# Mutating a minibinder against a ferritin/DPS domain-containing protein

The target is a ferritin/DPS domain-containing protein from Cytophagia.

Target sequence: MEILNKTAVVEKLNQLLINYQVHYQNLRLFHWNVKGPFFFILHEKFEELYNEAALKIDEVAERILALDGTPKGSLKNILANANVESYAELLEANKMVSAIVDANKVLIENVDELLKEANQIGDEGTLDIFTSYIQELQKQNWMLKSFLN

Starting minibinder sequence: HEKEKIDVEIVFDENLEKFADVDAELKNGREIKVDLTKKKLKLYLKDKKGEEQSKVIKLEDKEQRRIGVEFAEFFLKAVAKQFGIEINIDVEEN

Co-folded model of the target and the binder:
Amino acid sequence: MEILNKTAVVEKLNQLLINYQVHYQNLRLFHWNVKGPFFFILHEKFEELYNEAALKIDEVAERILALDGTPKGSLKNILANANVESYAELLEANKMVSAIVDANKVLIENVDELLKEANQIGDEGTLDIFTSYIQELQKQNWMLKSFLN
Amino acid sequence: HEKEKIDVEIVFDENLEKFADVDAELKNGREIKVDLTKKKLKLYLKDKKGEEQSKVIKLEDKEQRRIGVEFAEFFLKAVAKQFGIEINIDVEEN
């Protein structure tokens, strides 16, 4: 595939990266501040999730580099362009869980768009890495939604 | 003089109705319970202040049951860490 055709894939990767960065920080903030019912479980789960998000951030950034793109990482750029909501530290535990569910939906949409662009140009490397993100995010959302009930 | 220990067995087998049944009474009135069946995951804990917390999650298909096994294991490890107890979990899948 041609370098010009990779531009759309790199743009989708950078959008995904930006949204994961906001999601990562929200998860850390929630981990630090969660109180109330099932505090111990949510405290540990939010930490597990932000550690996973940190690994995903690195994987996305490395794929951008592999495609000769530049990962976007400035806080100014992230806040200007993110689709994931940035939250304040004072949320009820159920609202924290709802926020994670909503963020995962945004991430799923980003990955769907990324996979469409990668498929159009035959970017098998991007397809191979990111196809599993959908299932993983959907699995997380099923459990988190069930926990809210 | 040592940490309290609990041993847990989880058997994920679609031919069984029950996959785990944990009922641990600990020092200072603390309790941990897990009831994991084909149809539900029930979680319960009681801390040293006597505060009780429970959750029931319905399991409707094989994938949800697998996630339920994973979450039961996660719950037990997380509570064990917070309570400062040693836990040994053996997960068998058939």
């Amino acid at each position: 595939m041609e370098i010009l055709n990779k531009t759309a894939v790199v743009e989708k990767l950078n959008q995904l990266l930006i949204n994961y960065q906001v999601h990562y920080q929200n998860l850390r903030l929630f981990h630090w501040n969660v109180k109330g019912p099932f505090f111990f479980i949510l405290h540990e789960k939010f930490e597990e999730l932000y550690n996973e998000a940190a690994l995903k951030i690195d994987e996305v950034a490395e794929r951008i580099l592999a495609l000769d793109g530049t990962p976007k990482g400035s806080l100014k750029n992230i806040l200007a362009n993110a689709n994931v909501e940035s939250y304040a530290e004072l949320l009820e535990a159920n609202k924290m869980v709802s926020a994670i569910v909503d963020a995962n939906k945004v991430l799923i949409e980003n990955v769907d768009e990324l996979l469409k662009e990668a498929n159009q140009i035959g970017d098998e490397g991007t397809l191979d890495i990111f196809t599993s993100y959908i299932q993983e995010l959907q699995k997380q959302n099923w459990m988190l939604k069930s926990f809210l009930n | 003089h040592e940490k309290e220990k609990i041993d847990v067995e989880i058997v994920f087998d679609e031919n069984l109705e029950k996959f785990a049944d944990v009922d641990a009474e600990l020092k200072n009135g603390r309790e941990i319970k897990v009831d994991l069946t084909k149809k539900k995951l029930k979680l319960y804990l009681k801390d040293k202040k006597g505060e009780e917390q429970s959750k029931v999650i319905k399991l409707e298909d094989k994938e949800q049951r697998r996630i339920g096994v994973e979450f039961a294991e996660f719950f037990l490890k997380a509570v064990a860490k917070q309570f400062g107890i040693e836990i040994n979990i053996d997960v068998e899948e058939n």

All structures here are computed, and every statement about binding is a prediction drawn from a modeled interface, not a measurement.

## Glutamine 53 to tyrosine

Mutating the binder's glutamine 53 to tyrosine is predicted to boost binding. Gln53, on the fifth strand, lies against Pro37 and Phe38 in a target loop and hydrogen bonds to the Phe38 backbone. Tyr53 gives up that bond and the proline contact, but stays on Phe38 and reaches the target's Ile41. The binder's Asp47 and Glu51 also settle against Phe38, while its Lys55 moves off.

An aromatic ring offers a broad surface to phenylalanine and isoleucine, and the better nonpolar fit probably outweighs the lost hydrogen bond. This variant becomes the template, the best design so far, on which further mutations are made.

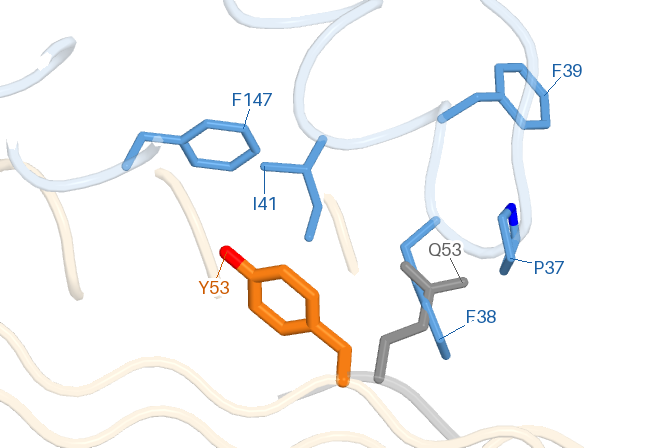
Glutamine 53 to tyrosine near the target's Pro37, Phe38 and Ile41, with the old side chain in gray, the new one in orange and target residues in blue. Throughout, dashed lines are the polar contacts of just the one model drawn; the text goes by what most predictions agree on, which may be fewer bonds.

## Alanine 78 to tryptophan

Changing alanine 78 to tryptophan is predicted to destabilize the complex severely. Ala78 sits on the binder's first helix, against the target's Glu44. With tryptophan there, the model cannot place the binder reliably, so there are no new contacts to examine. Where a methyl group already touches the target, there is probably too little room for an indole ring. The template keeps Ala78.

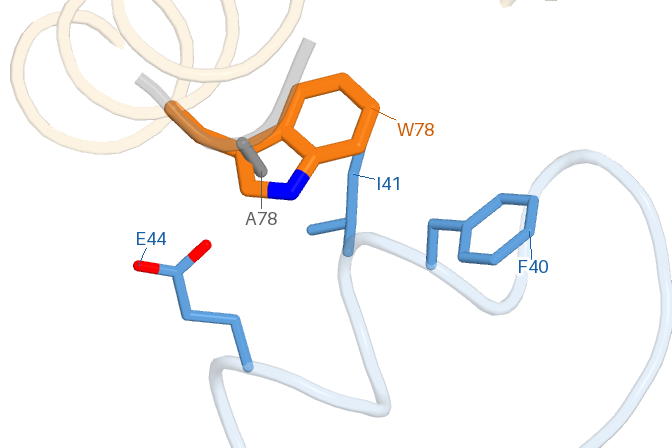
Alanine 78 to tryptophan, shown with the target's Phe40, Ile41 and Glu44.

## Leucine 45 to tyrosine, lysine 58 to tyrosine, phenylalanine 71 to leucine and phenylalanine 74 to glutamate

The variant with these four mutations is predicted to bind far worse, and its position on the target is uncertain. In the template, Leu45 on the fourth strand touches the target's Phe38 and Phe40, and Lys58 on the fifth only grazes Trp142. From the helix, Phe71 meets the target's Met143, and Phe74 lies along Glu44 and Lys45.

Glutamate at 74 would remove a ring and bring a negative charge close to the target's Glu44. That is a plausible liability, but its effect cannot be separated from the other changes. None is kept.

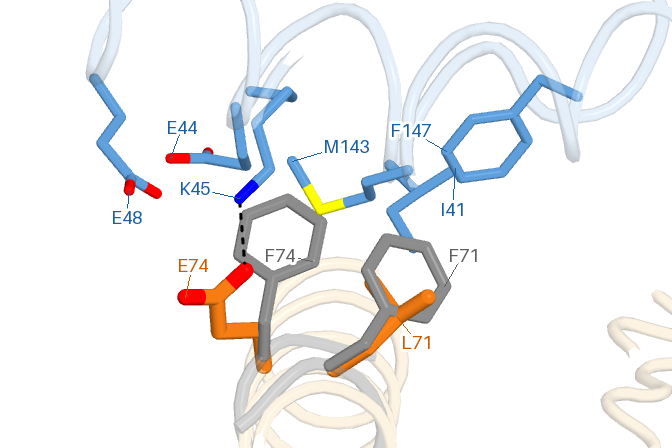
Phenylalanine 74 to glutamate and phenylalanine 71 to leucine, with target residues including Glu44, Lys45 and Met143.

## Lysine 81 to glutamine

Replacing lysine 81 with glutamine is predicted to diminish binding sharply. Lys81, on the binder's helix, rests against the target's Glu44 and forms a salt bridge with it. Gln81 hardly reaches that residue, and the binder's Asp47 and Glu51 also lose contact with the target's Phe38.

Glutamine is polar, but it is shorter than lysine and uncharged. The result suggests that this site needs a positive charge with enough reach to meet the carboxylate. Lys81 stays.

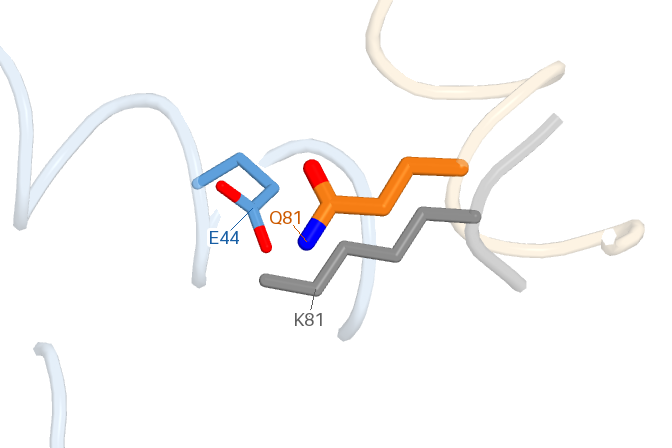
Lysine 81 to glutamine beside the target's Glu44.

## Lysine 55 to leucine, phenylalanine 74 to tyrosine, valine 79 to isoleucine and lysine 81 to aspartate

Together, these mutations are predicted to destabilize the complex greatly, and no dependable binding mode emerges. In the template, Lys55 on the fifth strand hydrogen bonds to the backbone of the target's terminal Asn149, which a leucine side chain cannot do. Phe74, against the target's Glu44 and Lys45, gains a hydroxyl, and Val79, against Phe40, gains a carbon.

Asp81 would turn the attraction to Glu44 into repulsion. Since merely neutralizing position 81 is costly, this is a reasonable suspect, although the other mutations may contribute. The template is unchanged.

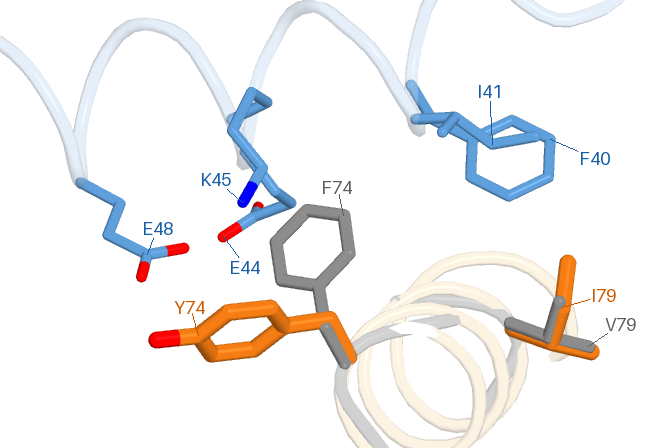
Phenylalanine 74 to tyrosine and valine 79 to isoleucine, with the variant laid onto the template's pose near the target's Phe40, Glu44 and Lys45.

## Glutamate 52 to arginine, lysine 55 to isoleucine, leucine 59 to phenylalanine and phenylalanine 71 to histidine

This combination is predicted to bind much worse, with no trustworthy arrangement of the two proteins. The template's Glu52, on the fifth strand, only brushes the target's Phe38, and Leu59, in a loop, only brushes Trp142. The other mutations alter firmer contacts: Ile55 cannot donate the hydrogen bond to the target's Asn149, and His71 would put a more polar ring where phenylalanine meets Met143. Either could matter, but neither is tested alone, and the set is discarded.

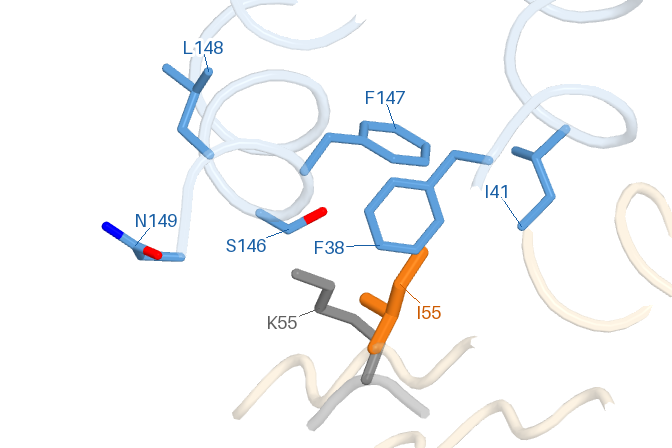
Lysine 55 to isoleucine, with target residues including Phe147, Leu148 and Asn149.

## Valine 79 to threonine

Mutating valine 79 to threonine is predicted to leave binding about the same. Val79, on the binder's helix, packs against the target's Phe40. Threonine has a similar shape, with a hydroxyl in place of one methyl, and touches that ring only lightly. The binder's Asp47 also slips off the target's Phe38. These contacts appear to contribute little, and with nothing gained, the template retains valine.

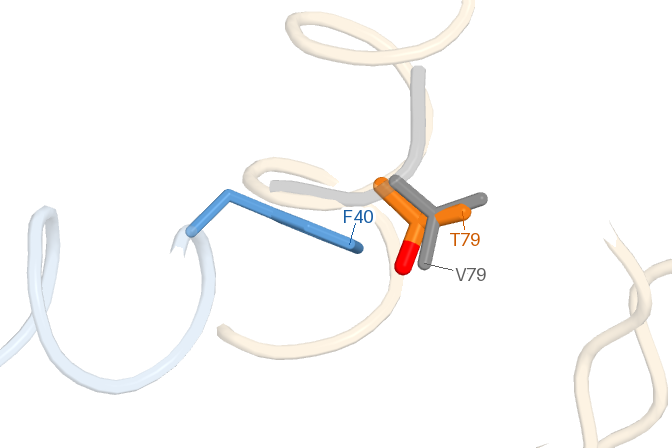
Valine 79 to threonine next to the target's Phe40.

## Isoleucine 67 to tryptophan

With isoleucine 67 changed to tryptophan, the design is predicted to bind better. Ile67, on the binder's helix, contacts Lys139, Trp142 and Met143 on the helix near the target's C terminus. Trp67 keeps Lys139 and Trp142 and trades Met143 for Gln138. Other binder residues draw in as well: Lys55 against the target's Ser146, Glu70 against Lys139 and Phe71 against Trp142.

The broad indole can lie against both an aromatic ring and the long side chains of lysine and glutamine, which probably explains the gain. Unlike position 78, this site seems to have room for it. The variant becomes the template.

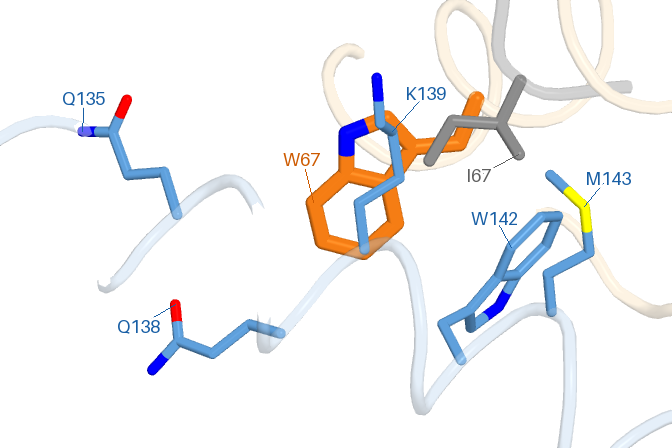
Isoleucine 67 to tryptophan among the target's Gln138, Lys139, Trp142 and Met143.

## Valine 79 to threonine, alongside Trp67

On the updated template, valine 79 to threonine is again predicted to make little difference to binding. The contact with the target's Phe40 fades as before, and this time the binder's Lys55 loses its packing against Ser146. The same outcome in two backgrounds suggests that position 79 tolerates a small polar group. Valine remains.

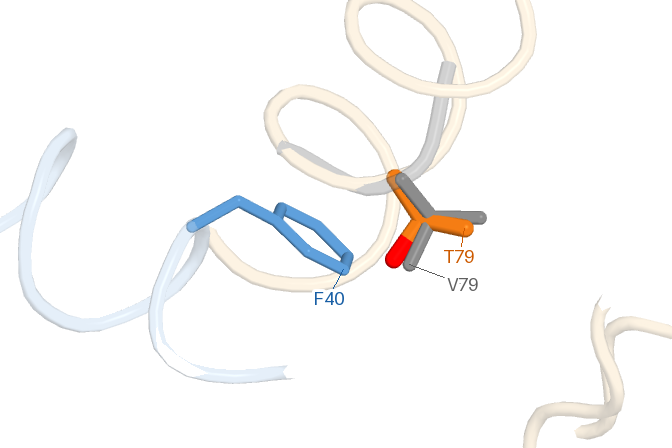
Valine 79 to threonine in the Trp67 template, with the target's Phe40.

## Aspartate 47 to tryptophan, glutamate 52 to phenylalanine, isoleucine 57 to tryptophan and tryptophan 67 to histidine

A steep drop in binding is predicted for this variant, which the model cannot dock with confidence. In the template's strands, Asp47 rests on the target's Phe38, Glu52 skims it, and Ile57 packs against Trp142 and Ser146. Large rings at all these positions could crowd the interface, while His67 would offer less surface to the target's Gln138, Lys139 and Trp142. The cause cannot be narrowed further, and the template stands.

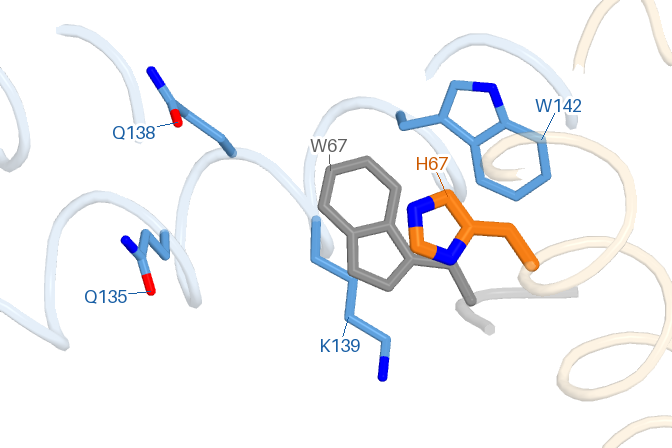
Tryptophan 67 to histidine, shown with the target's Gln138, Lys139 and Trp142.

## Phenylalanine 74 to asparagine

Phenylalanine 74 to asparagine is predicted to diminish binding drastically. In this template, Phe74 spans the target's Ile41, Glu44 and Lys45. With asparagine, no well-defined complex is found.

Although Glu44 and Lys45 end in charges, their carbon stems join Ile41 to form a nonpolar surface, which a short amide probably cannot cover. The earlier variants with glutamate or tyrosine here are consistent with a preference for a fully nonpolar ring, but only this one isolates the position. Phe74 is retained.

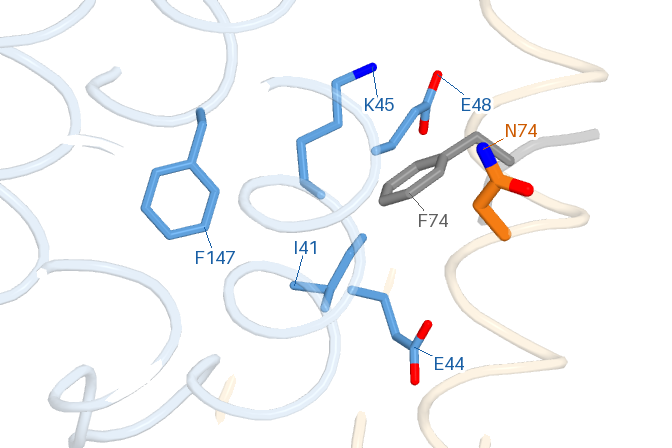
Phenylalanine 74 to asparagine, with target residues including Ile41, Glu44 and Lys45.

## Lysine 27 to glutamate, aspartate 47 to methionine, phenylalanine 71 to leucine and glutamine 82 to histidine

These mutations together are predicted to stabilize the complex. Position 27, on the second strand, makes no lasting contact with the target in either form. Asp47 touches the target's Phe38, whereas Met47 reaches both Phe38 and Phe40, a good chemical match for a flexible nonpolar chain. Leu71 keeps the phenylalanine's contacts with the target's Trp142, Met143 and Phe147 but loses Ser146. His82, on the helix, lies against Phe40 as glutamine does.

Meanwhile, the binder's Lys55 leaves Ser146, packs against Phe147 and hydrogen bonds to the Leu148 backbone, and Phe74 also reaches Phe147. No single mutation can be credited, although leucine at 71, part of an earlier unfavorable set, is evidently acceptable in this setting. All four pass into the template.

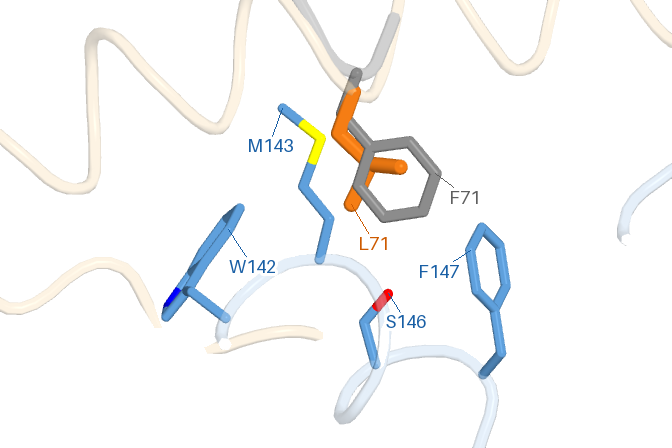
Phenylalanine 71 to leucine near the target's Trp142, Met143, Ser146 and Phe147.

## Glutamate 70 to asparagine

The variant carrying glutamate 70 to asparagine is predicted to bind worse. Glu70, on the binder's helix, forms a salt bridge with the target's Lys139. Asn70 still touches the lysine but has no charge to pair with it. Along the fifth strand, Glu51 also loses the target's Phe38, Tyr53 loses Ile41 and Lys55 loses Phe147. The charge pair may therefore help to seat the binder as a whole. The template keeps Glu70.

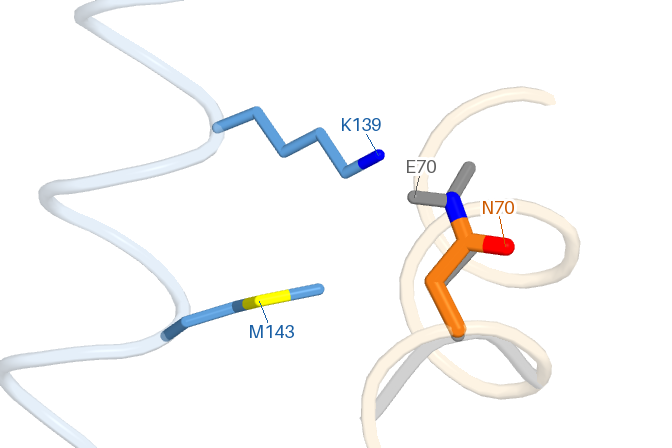
Glutamate 70 to asparagine, with the target's Lys139 and Met143.

## Tryptophan 67 to glycine

Reducing tryptophan 67 to glycine is predicted to destabilize the complex markedly. In place of the indole's packing against the target's Gln138, Lys139 and Trp142, Gly67 makes only glancing contact with Lys139, Trp142 and Met143. The binder's Leu71 loses Trp142 too. Removing the side chain probably leaves a gap, and glycine's flexibility may also loosen the helix. Trp67 stays.

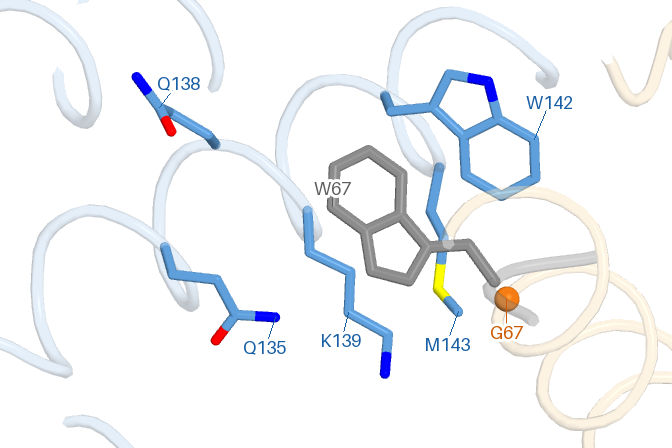
Tryptophan 67 to glycine, shown against the target's Gln138, Lys139, Trp142 and Met143.

## Histidine 82 to valine

Substituting histidine 82 with valine is predicted to diminish binding. Both residues pack against the target's Phe40, so the contacts do not explain the difference. Valine is shorter than histidine or the original glutamine, and its branched shape is less suited to a helix, but these are only possible reasons. Histidine is kept.

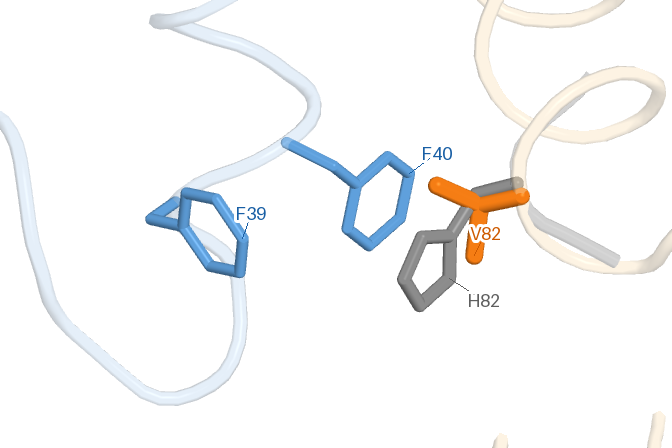
Histidine 82 to valine beside the target's Phe39 and Phe40.

## Leucine 45 to alanine

Binding is predicted to be essentially unchanged by leucine 45 to alanine. Leu45 touches the target's Phe38 and Phe40, while Ala45 only grazes Phe38. A hydrogen bond from the binder's Glu63 to the target's Gln135 also disappears. Neither loss seems important, perhaps in part because Met47 covers the same phenylalanines in the template. Leu45 is left in place.

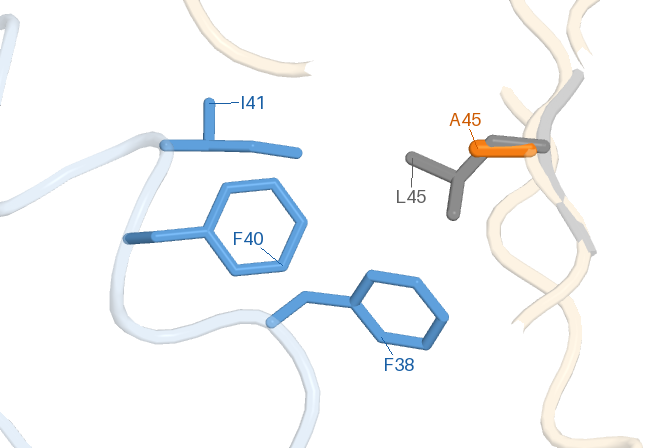
Leucine 45 to alanine near the target's Phe38, Phe40 and Ile41.

## Methionine 47 to phenylalanine, leucine 59 to serine, tryptophan 67 to aspartate and glycine 68 to phenylalanine

This variant is predicted to bind far worse. Phe47 keeps the target's Phe40 but loses Phe38, and Ser59 gives up the leucine's contact with Trp142. Asp67 loses Gln138, yet still touches Trp142 and forms a salt bridge with Lys139. Phe68 packs against Trp142, which glycine scarcely reaches.

Elsewhere, the binder's Lys55 gains a hydrogen bond to the Ser146 backbone and Phe74 meets the target's Glu48, but Leu45 and Glu51 leave Phe38, and Tyr53 leaves Ile41. The new interactions apparently cannot make up for the lost packing, although no one mutation can be blamed. The template is retained.

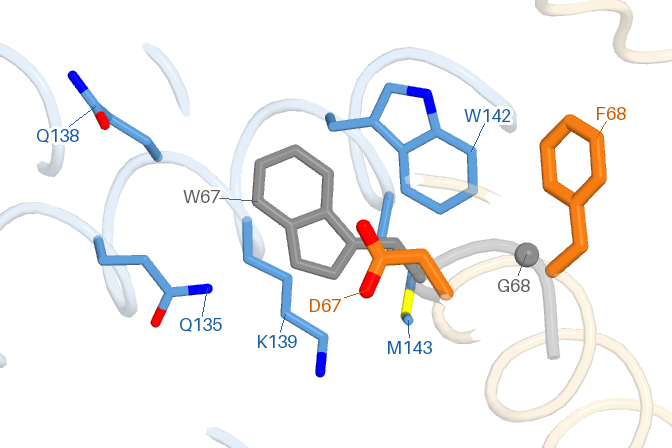
Tryptophan 67 to aspartate and glycine 68 to phenylalanine, with target residues including Gln138, Lys139 and Trp142.

## The resulting design

The best design combines Glu27, Met47, Tyr53, Trp67, Leu71 and His82. It is predicted to bind far better than the starting minibinder, and its interface is modeled with confidence.

Final sequence: HEKEKIDVEIVFDENLEKFADVDAELENGREIKVDLTKKKLKLYLKMKKGEEYSKVIKLEDKEQRRWGVELAEFFLKAVAKHFGIEINIDVEEN

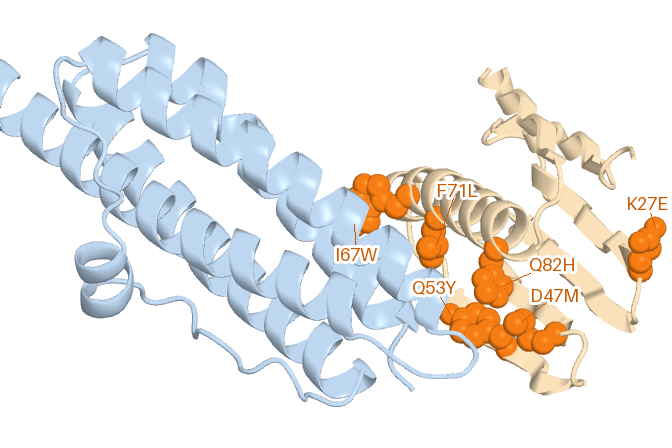
The whole final complex, with the target in pale blue, the binder in pale orange and side chains that differ from the start as orange spheres.

## What this target wants from a binder

The predictions favor covering two largely nonpolar patches. At the target's Phe38, Phe40 and Ile41, they favor tyrosine at binder position 53 and phenylalanine at 74, whose ring extends along Glu44 and Lys45. Histidine is preferred over valine at 82, and Met47 suits this patch, though it is never tested alone. Around the target's Trp142, they favor a large aromatic side chain at 67, accompanied by nonpolar residues at 57, 59 and 71 whose separate contributions are unresolved.

They also favor complementary charges: Lys81 for the target's Glu44 and, less critically, Glu70 for its Lys139. Alanine at 45 and threonine at 79 appear tolerated. The changes to avoid, according to the models, are neutralizing either salt bridge, stripping the large side chain from 67 or 74, and forcing bulk into position 78, where alanine already meets the target.